Designing a minibinder for 3-demethylubiquinone-9 3-methyltransferase

The target is 3-demethylubiquinone-9 3-methyltransferase from Tissierellia.

Target sequence: MTQMLEVFVEFDGNAKDAFAFYREVFDTDAPQLMRVKDAPAEGTAGMDPEAVMYGSVAIGKTHLMGSDNFTGDYAAPRGMYLSWGSTDADEVDAVWQAFIEAGSTVEMDLGETFWSKKYGILRDPYGIGWMLSLYSPEDAQ

Starting binder sequence: MTEEERRRKERQLFEAMREILRALFSNEDDDEYANFLYRELEKKLDPDNRDEFRRFTRVAFFLKRRWEKAQQ

Predicted structure:
């Protein structure tokens, strides 16, 4: 592999729950997590021991990395969406439903477009926007 | 891979992550030492752990710089 794109995102104190959610929804291996309580004690006074200093989960071929914000300037991502898809329609439905049950805000209901039988857009409760898609077998090549 | 081997690799990685984090956030602020430590830790890791260690180190350095700016 000569190139790789990866994603890093900050969270508003809820990264632990976000990574647990993504693990369950996307059926991943256990995320790599380092929380404040796992770090050397110097300089961590007053921090939430459960706050995530580093998280990483492999979703398909891409790693989603993240941390909680520790500098008091958290802002949810704007103008950026993670695009995920599968050729398995039942998987797309299950993933969509799991995001809904977690309390996501729907921006476009999961439905048919001119290029896909299932496409929807939402923002999850952890601040990340997603495009969730059914891919055709040709698209997955 | 056995359960024992998986746990050993996980502990190995976690220990390396803690060590580089300690170096990055120390009061010494010695970039030469941090680079030396990073390379030594990377060499000792099983190949399977190296990509995750590199990912961690990039994020840890990013967090260090964000923290330093917030203290100004």
């Amino acid at each position: 592999m000569t190139q790789m794109l990866e994603v890093f995102v900050e969270f508003d104190g809820n990264a632990k729950d976000a990574f647990a959610f993504y693990r369950e929804v996307f059926d991943t291996d256990a995320p790599q997590l380092m929380r404040v309580k796992d770090a050397p004690a110097e300089g961590t006074a007053g921090m939430d021991p459960e706050a995530v200093m580093y998280g990483s989960v492999a979703i398909g071929k891409t790693h989603l990395m993240g941390s909680d914000n520790f500098t008091g300037d958290y802002a949810a991502p704007r103008g950026m969406y993670l695009s995920w898809g599968s050729t398995d329609a039942d998987e797309v439905d299950a993933v969509w439903q799991a995001f809904i049950e977690a309390g996501s805000t729907v921006e476009m209901d999961l439905g048919e477009t001119f290029w896909s039988k299932k496409y929807g857009i939402l923002r999850d409760p952890y601040g990340i926007g997603w495009m969730l898609s059914l891919y055709s077998p040709e698209d997955a090549q | 891979m056995t359960e024992e081997e998986r746990r050993r690799k996980e502990r190995q990685l976690f220990e390396a992550m803690r060590e580089i984090l300690r170096a990055l956030f120390s009061n010494e602020d010695d970039d030469e030492y941090a680079n030396f430590l990073y390379r030594e830790l990377e060499k000792k890791l099983d190949p399977d752990n190296r990509d995750e260690f590199r990912r961690f180190t990039r994020v840890a350095f990013f967090l260090k710089r964000r923290w330093e700016k917030a203290q100004q």

Every structure and binding outcome described here comes from computation, and none has been measured.

What happens when the starting binder takes the swaps L21A+E52Y+R66L? Predicted affinity falls sharply, and no reliable complex emerges. In the starting design, L21 in helix 1 rests on target A39, P40 and M53. In helix 3, E52 hydrogen-bonds to target Y54 and S56, while R66 forms salt bridges with target E10 and D73. The variant shrinks a hydrophobic side chain and removes both charges, so any of its swaps could be responsible.

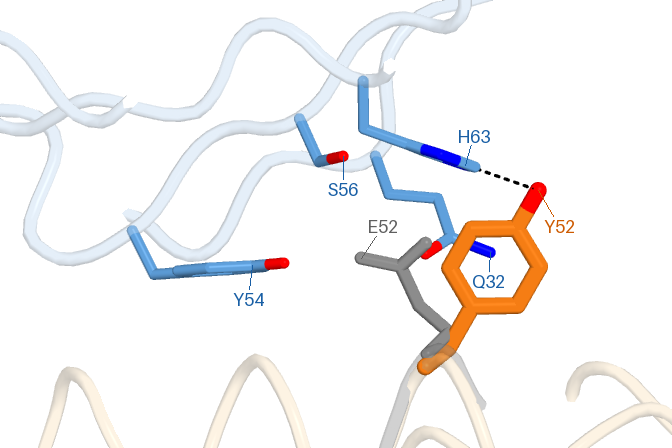
The E52Y swap beside target Q32, Y54, S56 and H63, with the old side chain gray, the new one orange and target residues blue. Only one of the repeated predictions is pictured each time, with dashes for its possible hydrogen bonds; some don't hold up in repeat predictions, and the text doesn't count them.

How does E32A, in the binder's helix 2, compare with the start? Predicted affinity is about the same. Neither glutamate nor alanine holds a contact with the target here. Elsewhere, binder E52 loses its hydrogen bond to target S56, which suggests that this bond is dispensable. The starting design stays.

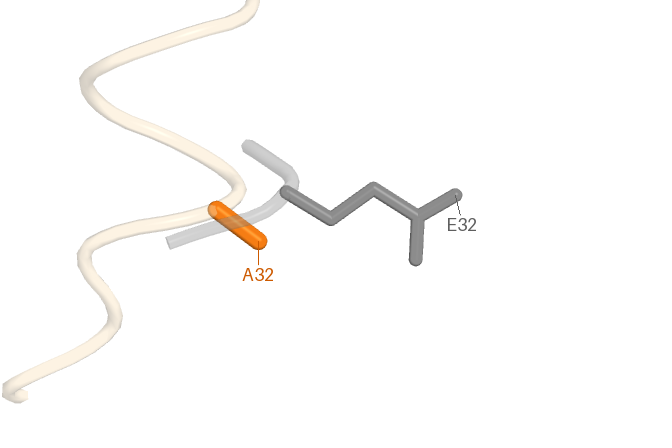
The E32A swap, with no target residue near enough to draw.

What about E52K+V59K+A70V, all in the binder's helix 3? This variant is predicted to bind much worse and finds no dependable position on the target. It reverses the charge beside target Q32 and Y54, puts a charge where valine lies against target F8 and Y54, and adds bulk at target T71. Burying a lysine is usually costly, but the effects cannot be separated here.

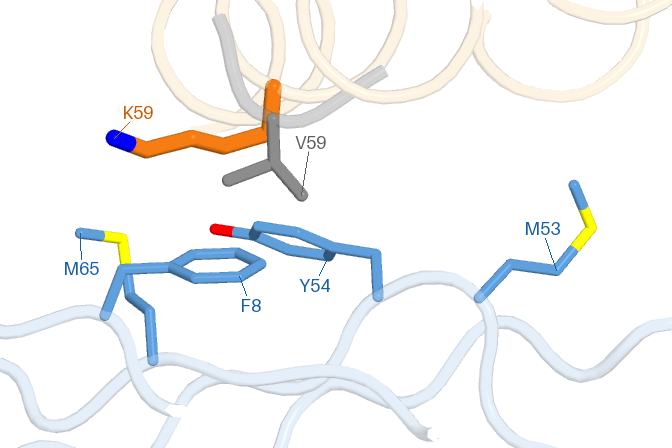
The V59K swap with target F8, M53, Y54 and M65.

What does M17L do in the binder's helix 1? It is predicted to impair binding severely, leaving the binder's placement uncertain. Methionine lies against target Q32 and M34. Leucine is similarly hydrophobic but branched and less flexible, so the likely problem is shape.

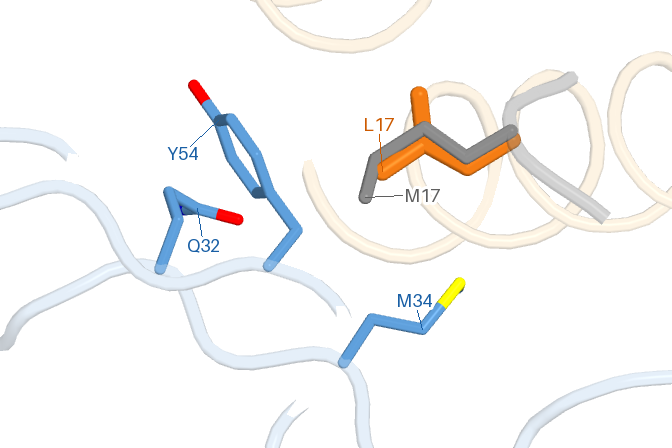
The M17L swap beside target Q32, M34 and Y54.

How does the binder fare with Q12E+N35L+R66K? Predicted affinity rises, and this becomes the best design so far. Positions 12 and 35, in helices 1 and 2, have no lasting target contact before or after. K66 keeps arginine's salt bridges to target E10 and D73 and its hydrogen bond to target T71, and now also packs against that threonine. Binder R18 gains contact with target P40. Lysine may fit this acidic patch more closely, though no swap can be credited alone.

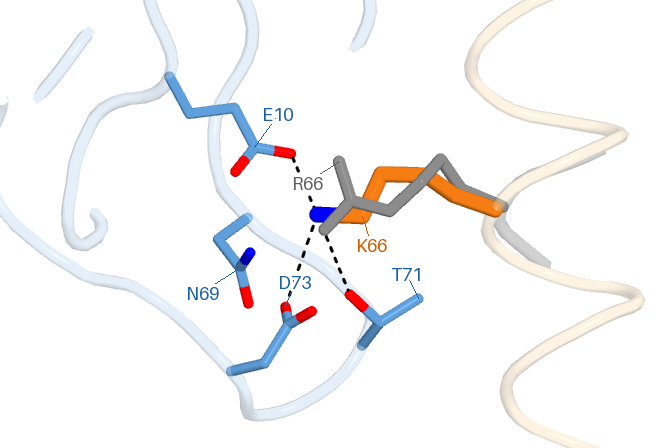
The R66K swap among target E10, N69, T71 and D73.

With those swaps carried forward, what does F62Y do in helix 3? It is predicted to improve binding. Phenylalanine touches only target F8. Tyrosine keeps that contact, packs against target E10 and hydrogen-bonds to it. A ring tipped with a hydroxyl seems well suited to a site where an aromatic residue sits beside a carboxylate. Y62 joins the best design so far.

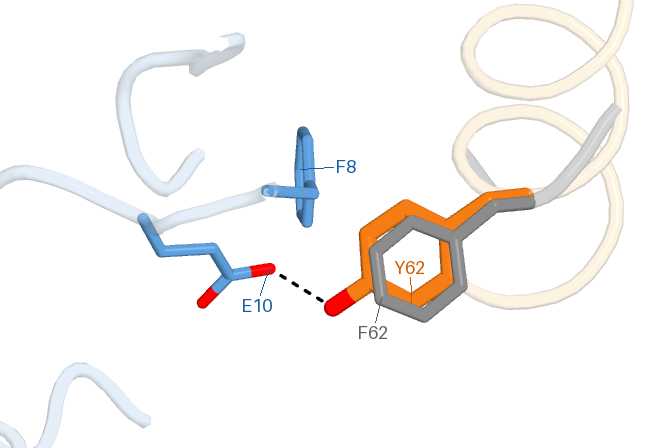
The F62Y swap beside target F8 and E10.

What follows from M17A on this updated binder? Predicted affinity falls, and methionine stays. Here M17 reaches target Q32, M34 and Y54, whereas alanine reaches only M34. New contacts elsewhere, including binder W67 with target F70, do not make up the difference. Together with the leucine result, this suggests that the site needs both length and flexibility.

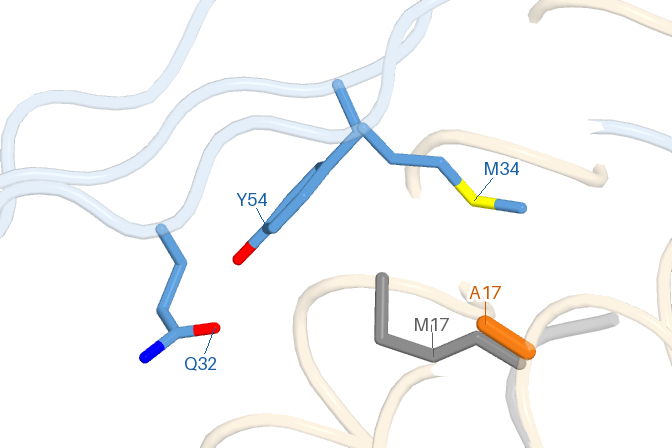
The M17A swap with target Q32, M34 and Y54.

Where does R6K+Y33E+Y38F leave the binder? Predicted affinity is essentially unchanged, and the swaps are not kept. Position 6 in helix 1 and positions 33 and 38 in helix 2 make no persistent target contact in either form, which probably explains why even trading a ring for a charge matters so little.

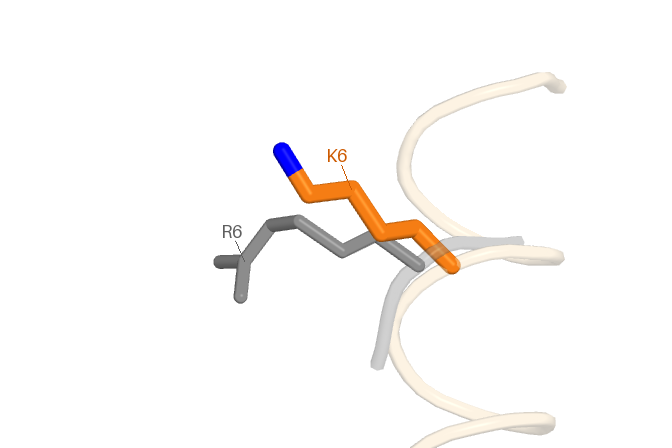
The R6K swap, with no target residue within drawing distance.

What is the effect of N27R+V59I+Y62L? The variant is predicted to bind worse and is set aside. Binder position 27, in a loop, engages the target with neither side chain, and I59 keeps valine's contacts with target F8 and Y54. L62, however, loses tyrosine's hold on target F8 and E10, and binder K66 loses its salt bridge to target D73. Position 62 is the likeliest cause, although it does not change alone.

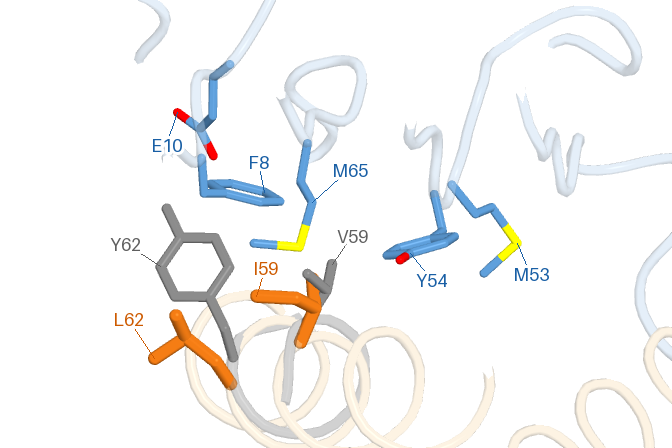
The V59I and Y62L swaps with target F8, E10, M53, Y54 and M65.

How does the binder respond to L13Q+R55K+F56H? Predicted affinity falls steeply, with no trustworthy bound arrangement. Before the swaps, L13 in helix 1 only grazes target Q32. In helix 3, R55 forms a salt bridge with target E6, hydrogen-bonds to target H63 and lies against target M65, while F56 rests on target M34 and Y54. Lysine offers fewer hydrogen-bonding options and histidine is more polar than phenylalanine, so these swaps are the main suspects.

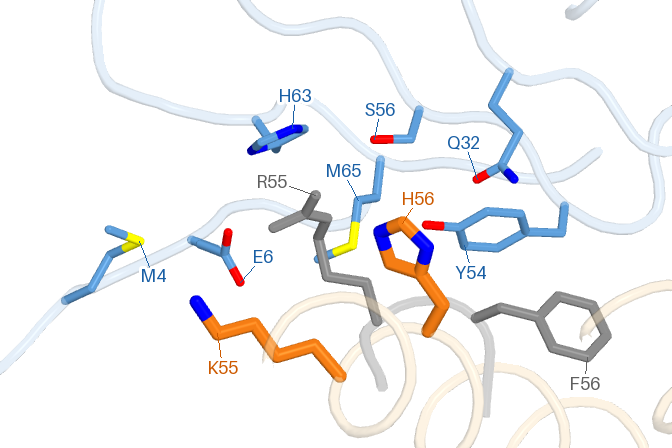
The R55K and F56H swaps with nearby target residues, including E6, Q32, Y54, H63 and M65.

And what of F14Y+R55K+L63W? This combination is predicted to impair binding. Y14 in helix 1 adds a hydrogen bond to target D38. W63 in helix 3 trades leucine's contact with target M53 for target E10, S67, N69 and F70, hydrogen-bonding to S67. K55 keeps the salt bridge to target E6 but loses the bond to target H63, and binder L21 shifts off target P40 and M53. The losses may outweigh the gains, so new contacts alone are a poor guide.

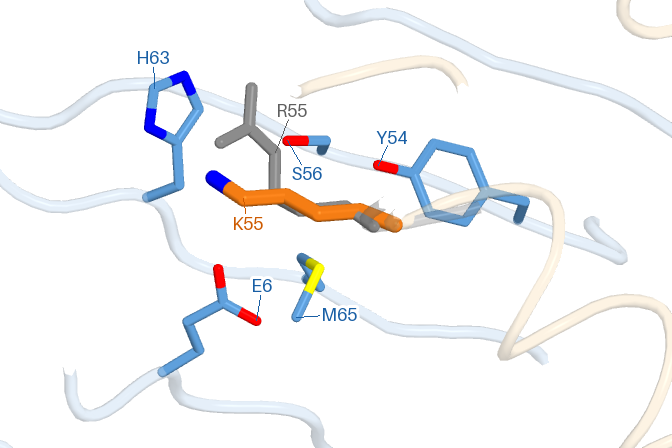
The R55K swap among target E6, Y54, S56, H63 and M65.

What happens with Y62D alone? Predicted affinity falls. Aspartate keeps none of the binder tyrosine's contacts: it has no ring to lay against target F8, and its charge may be repelled by target E10. Helix 1 contacts also shift, with binder R18 losing its hydrogen bond to the backbone of target D38. Tyrosine stays.

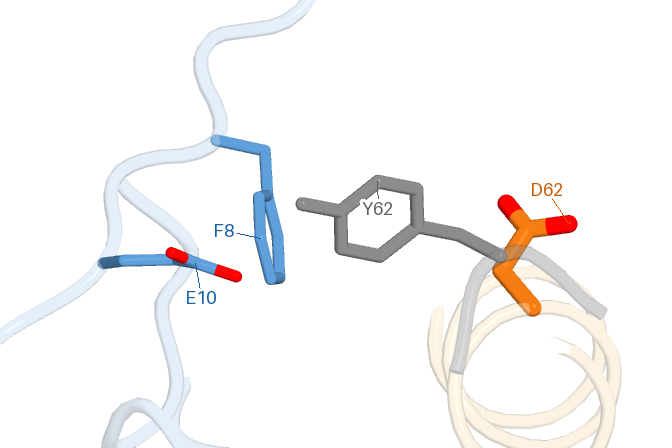
The Y62D swap beside target F8 and E10.

How does E32A+Y38F+K44V, all in the binder's helix 2, turn out? It is predicted to bind about as well as the best design so far, which remains in place. None of these positions holds on to the target before or after. Binder F25 gains a backbone hydrogen bond with target G43 while binder L21 leaves target P40, among other shifts with no clear net effect.

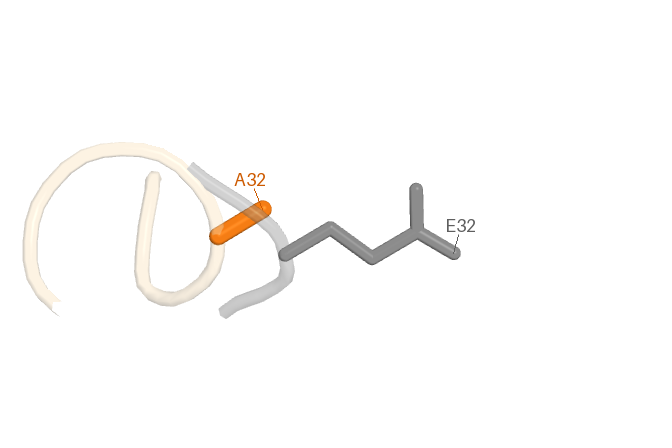
The E32A swap in this variant, with no target residue close enough to show.

What does R55L do on its own? The variant is predicted to bind far worse and can no longer be placed confidently on the target. Leucine could offer hydrophobic surface to target M65, but it can neither pair with target E6 nor hydrogen-bond to target H63. The polar end of the binder's arginine therefore appears central to this interface.

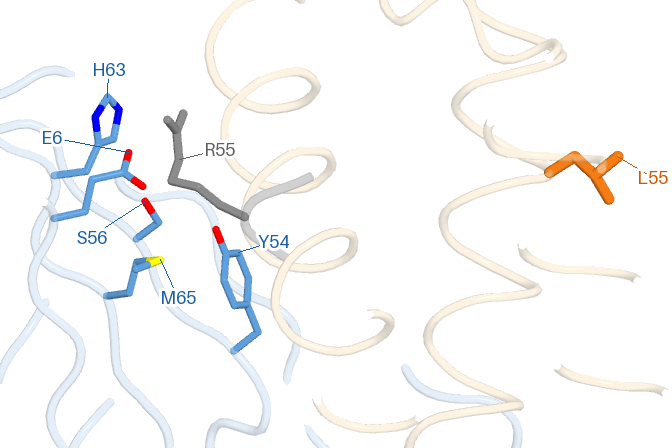
The R55L variant laid onto the earlier design's pose, with target E6, Y54, S56, H63 and M65.

What comes of R18I+R55N+Y62Q? Predicted affinity falls a long way. In helix 1, I18 touches target M34 and D38 but cannot make arginine's hydrogen bond to the D38 backbone. N55 hydrogen-bonds to target E6, giving up the salt bridge and the contact with target H63. Q62 holds neither target F8 nor E10. These losses probably add up, though their shares are unknown.

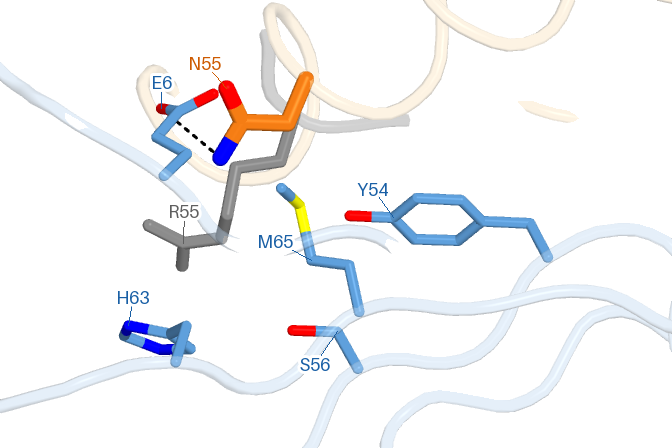
The R55N swap with target E6, Y54, S56, H63 and M65.

What about N49D+R58K+W67L, along the binder's helix 3? It is predicted to improve binding and becomes the best design so far. Position 49 has no stable target contact either way, and K58 preserves arginine's salt bridge to target E6. Where tryptophan only brushes target T71, L67 packs against target M47, a natural hydrophobic partner. Binder F25 gains contact with target M53 and a backbone hydrogen bond to target G43, while binder M17 and L21 lose some packing. The leucine is a plausible contributor, but it is not tested alone.

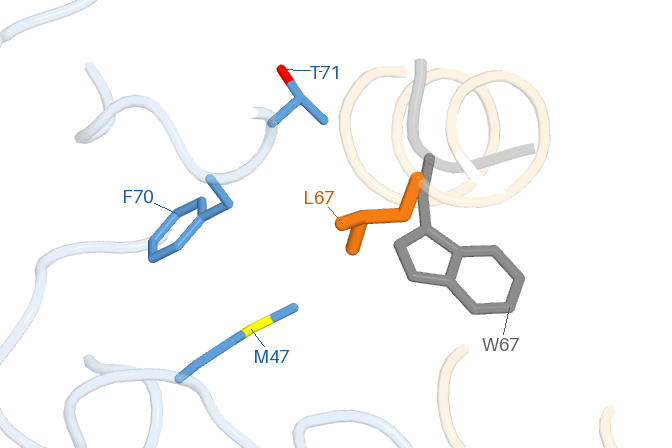
The W67L swap near target M47, F70 and T71.

Building on that binder, what does I20F+E28P+Y38F do? Predicted affinity stays about level, and the swaps are not kept. These positions, in helix 1, a loop and helix 2 respectively, make no steady contact with the target in either form. Binder L21 moves from target D38 and A39 to P40 and M53, suggesting that this patch allows more than one arrangement.

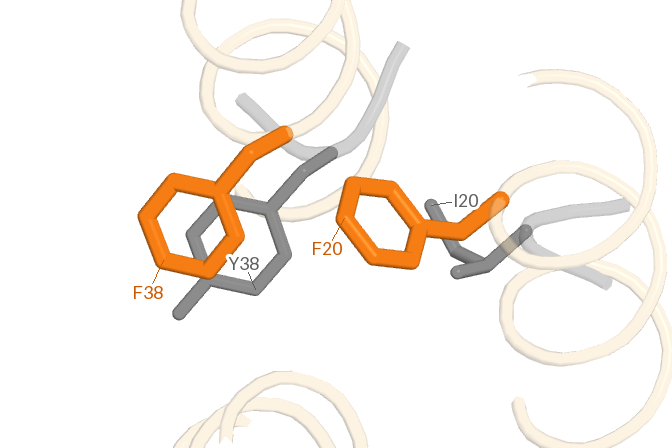
The I20F and Y38F swaps, with no target residue near enough to draw.

The best design overall carries Q12E+N35L+N49D+R58K+F62Y+R66K+W67L and is predicted to bind far better than the start, with a confidently modelled interface.

Final binder sequence: MTEEERRRKERELFEAMREILRALFSNEDDDEYALFLYRELEKKLDPDDRDEFRRFTKVAFYLKRKLEKAQQ

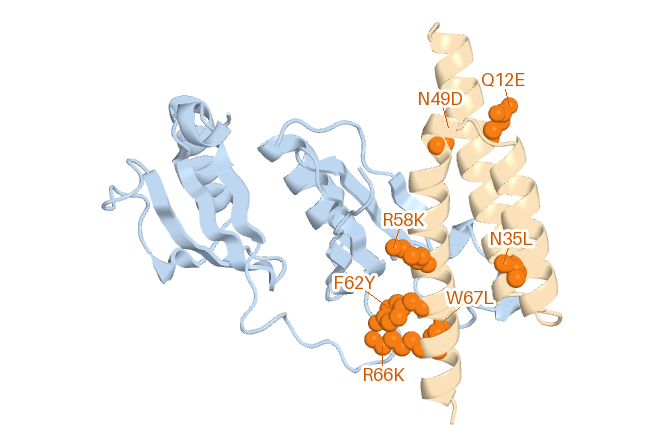
The whole final complex, with the target pale blue, the binder pale orange and side chains that differ from the start as orange spheres.

So what does this target want from a binder? The predictions favor a helix 3 that meets the target's acidic residues with positive charges: binder R55 and K58 at target E6, and binder K66 at target E10 and D73. Lysine serves at 58 and 66, but position 55 appears to need arginine, which also bonds to target H63. Binder position 62 favors tyrosine, with its ring on target F8 and its hydroxyl at target E10.

The favored designs surround these polar contacts with hydrophobic packing. Binder F14, M17 and F56 cover target M34, binder V59 lies on target F8 and Y54, and binder L21, F25, L63 and L67 extend the contact surface. Binder E52 adds a hydrogen bond to target Y54. Of these, only position 17 is tested alone, and it favors long, unbranched methionine over leucine or alanine.

The predictions argue against replacing binder M17 or R55, or taking the ring from position 62. With less certainty, because the swaps come in groups, they also discourage shrinking binder L21, replacing E52, making 56 or 59 polar, or removing the charge at 66. The helix 2 positions tried make no steady target contact and appear tolerant of change.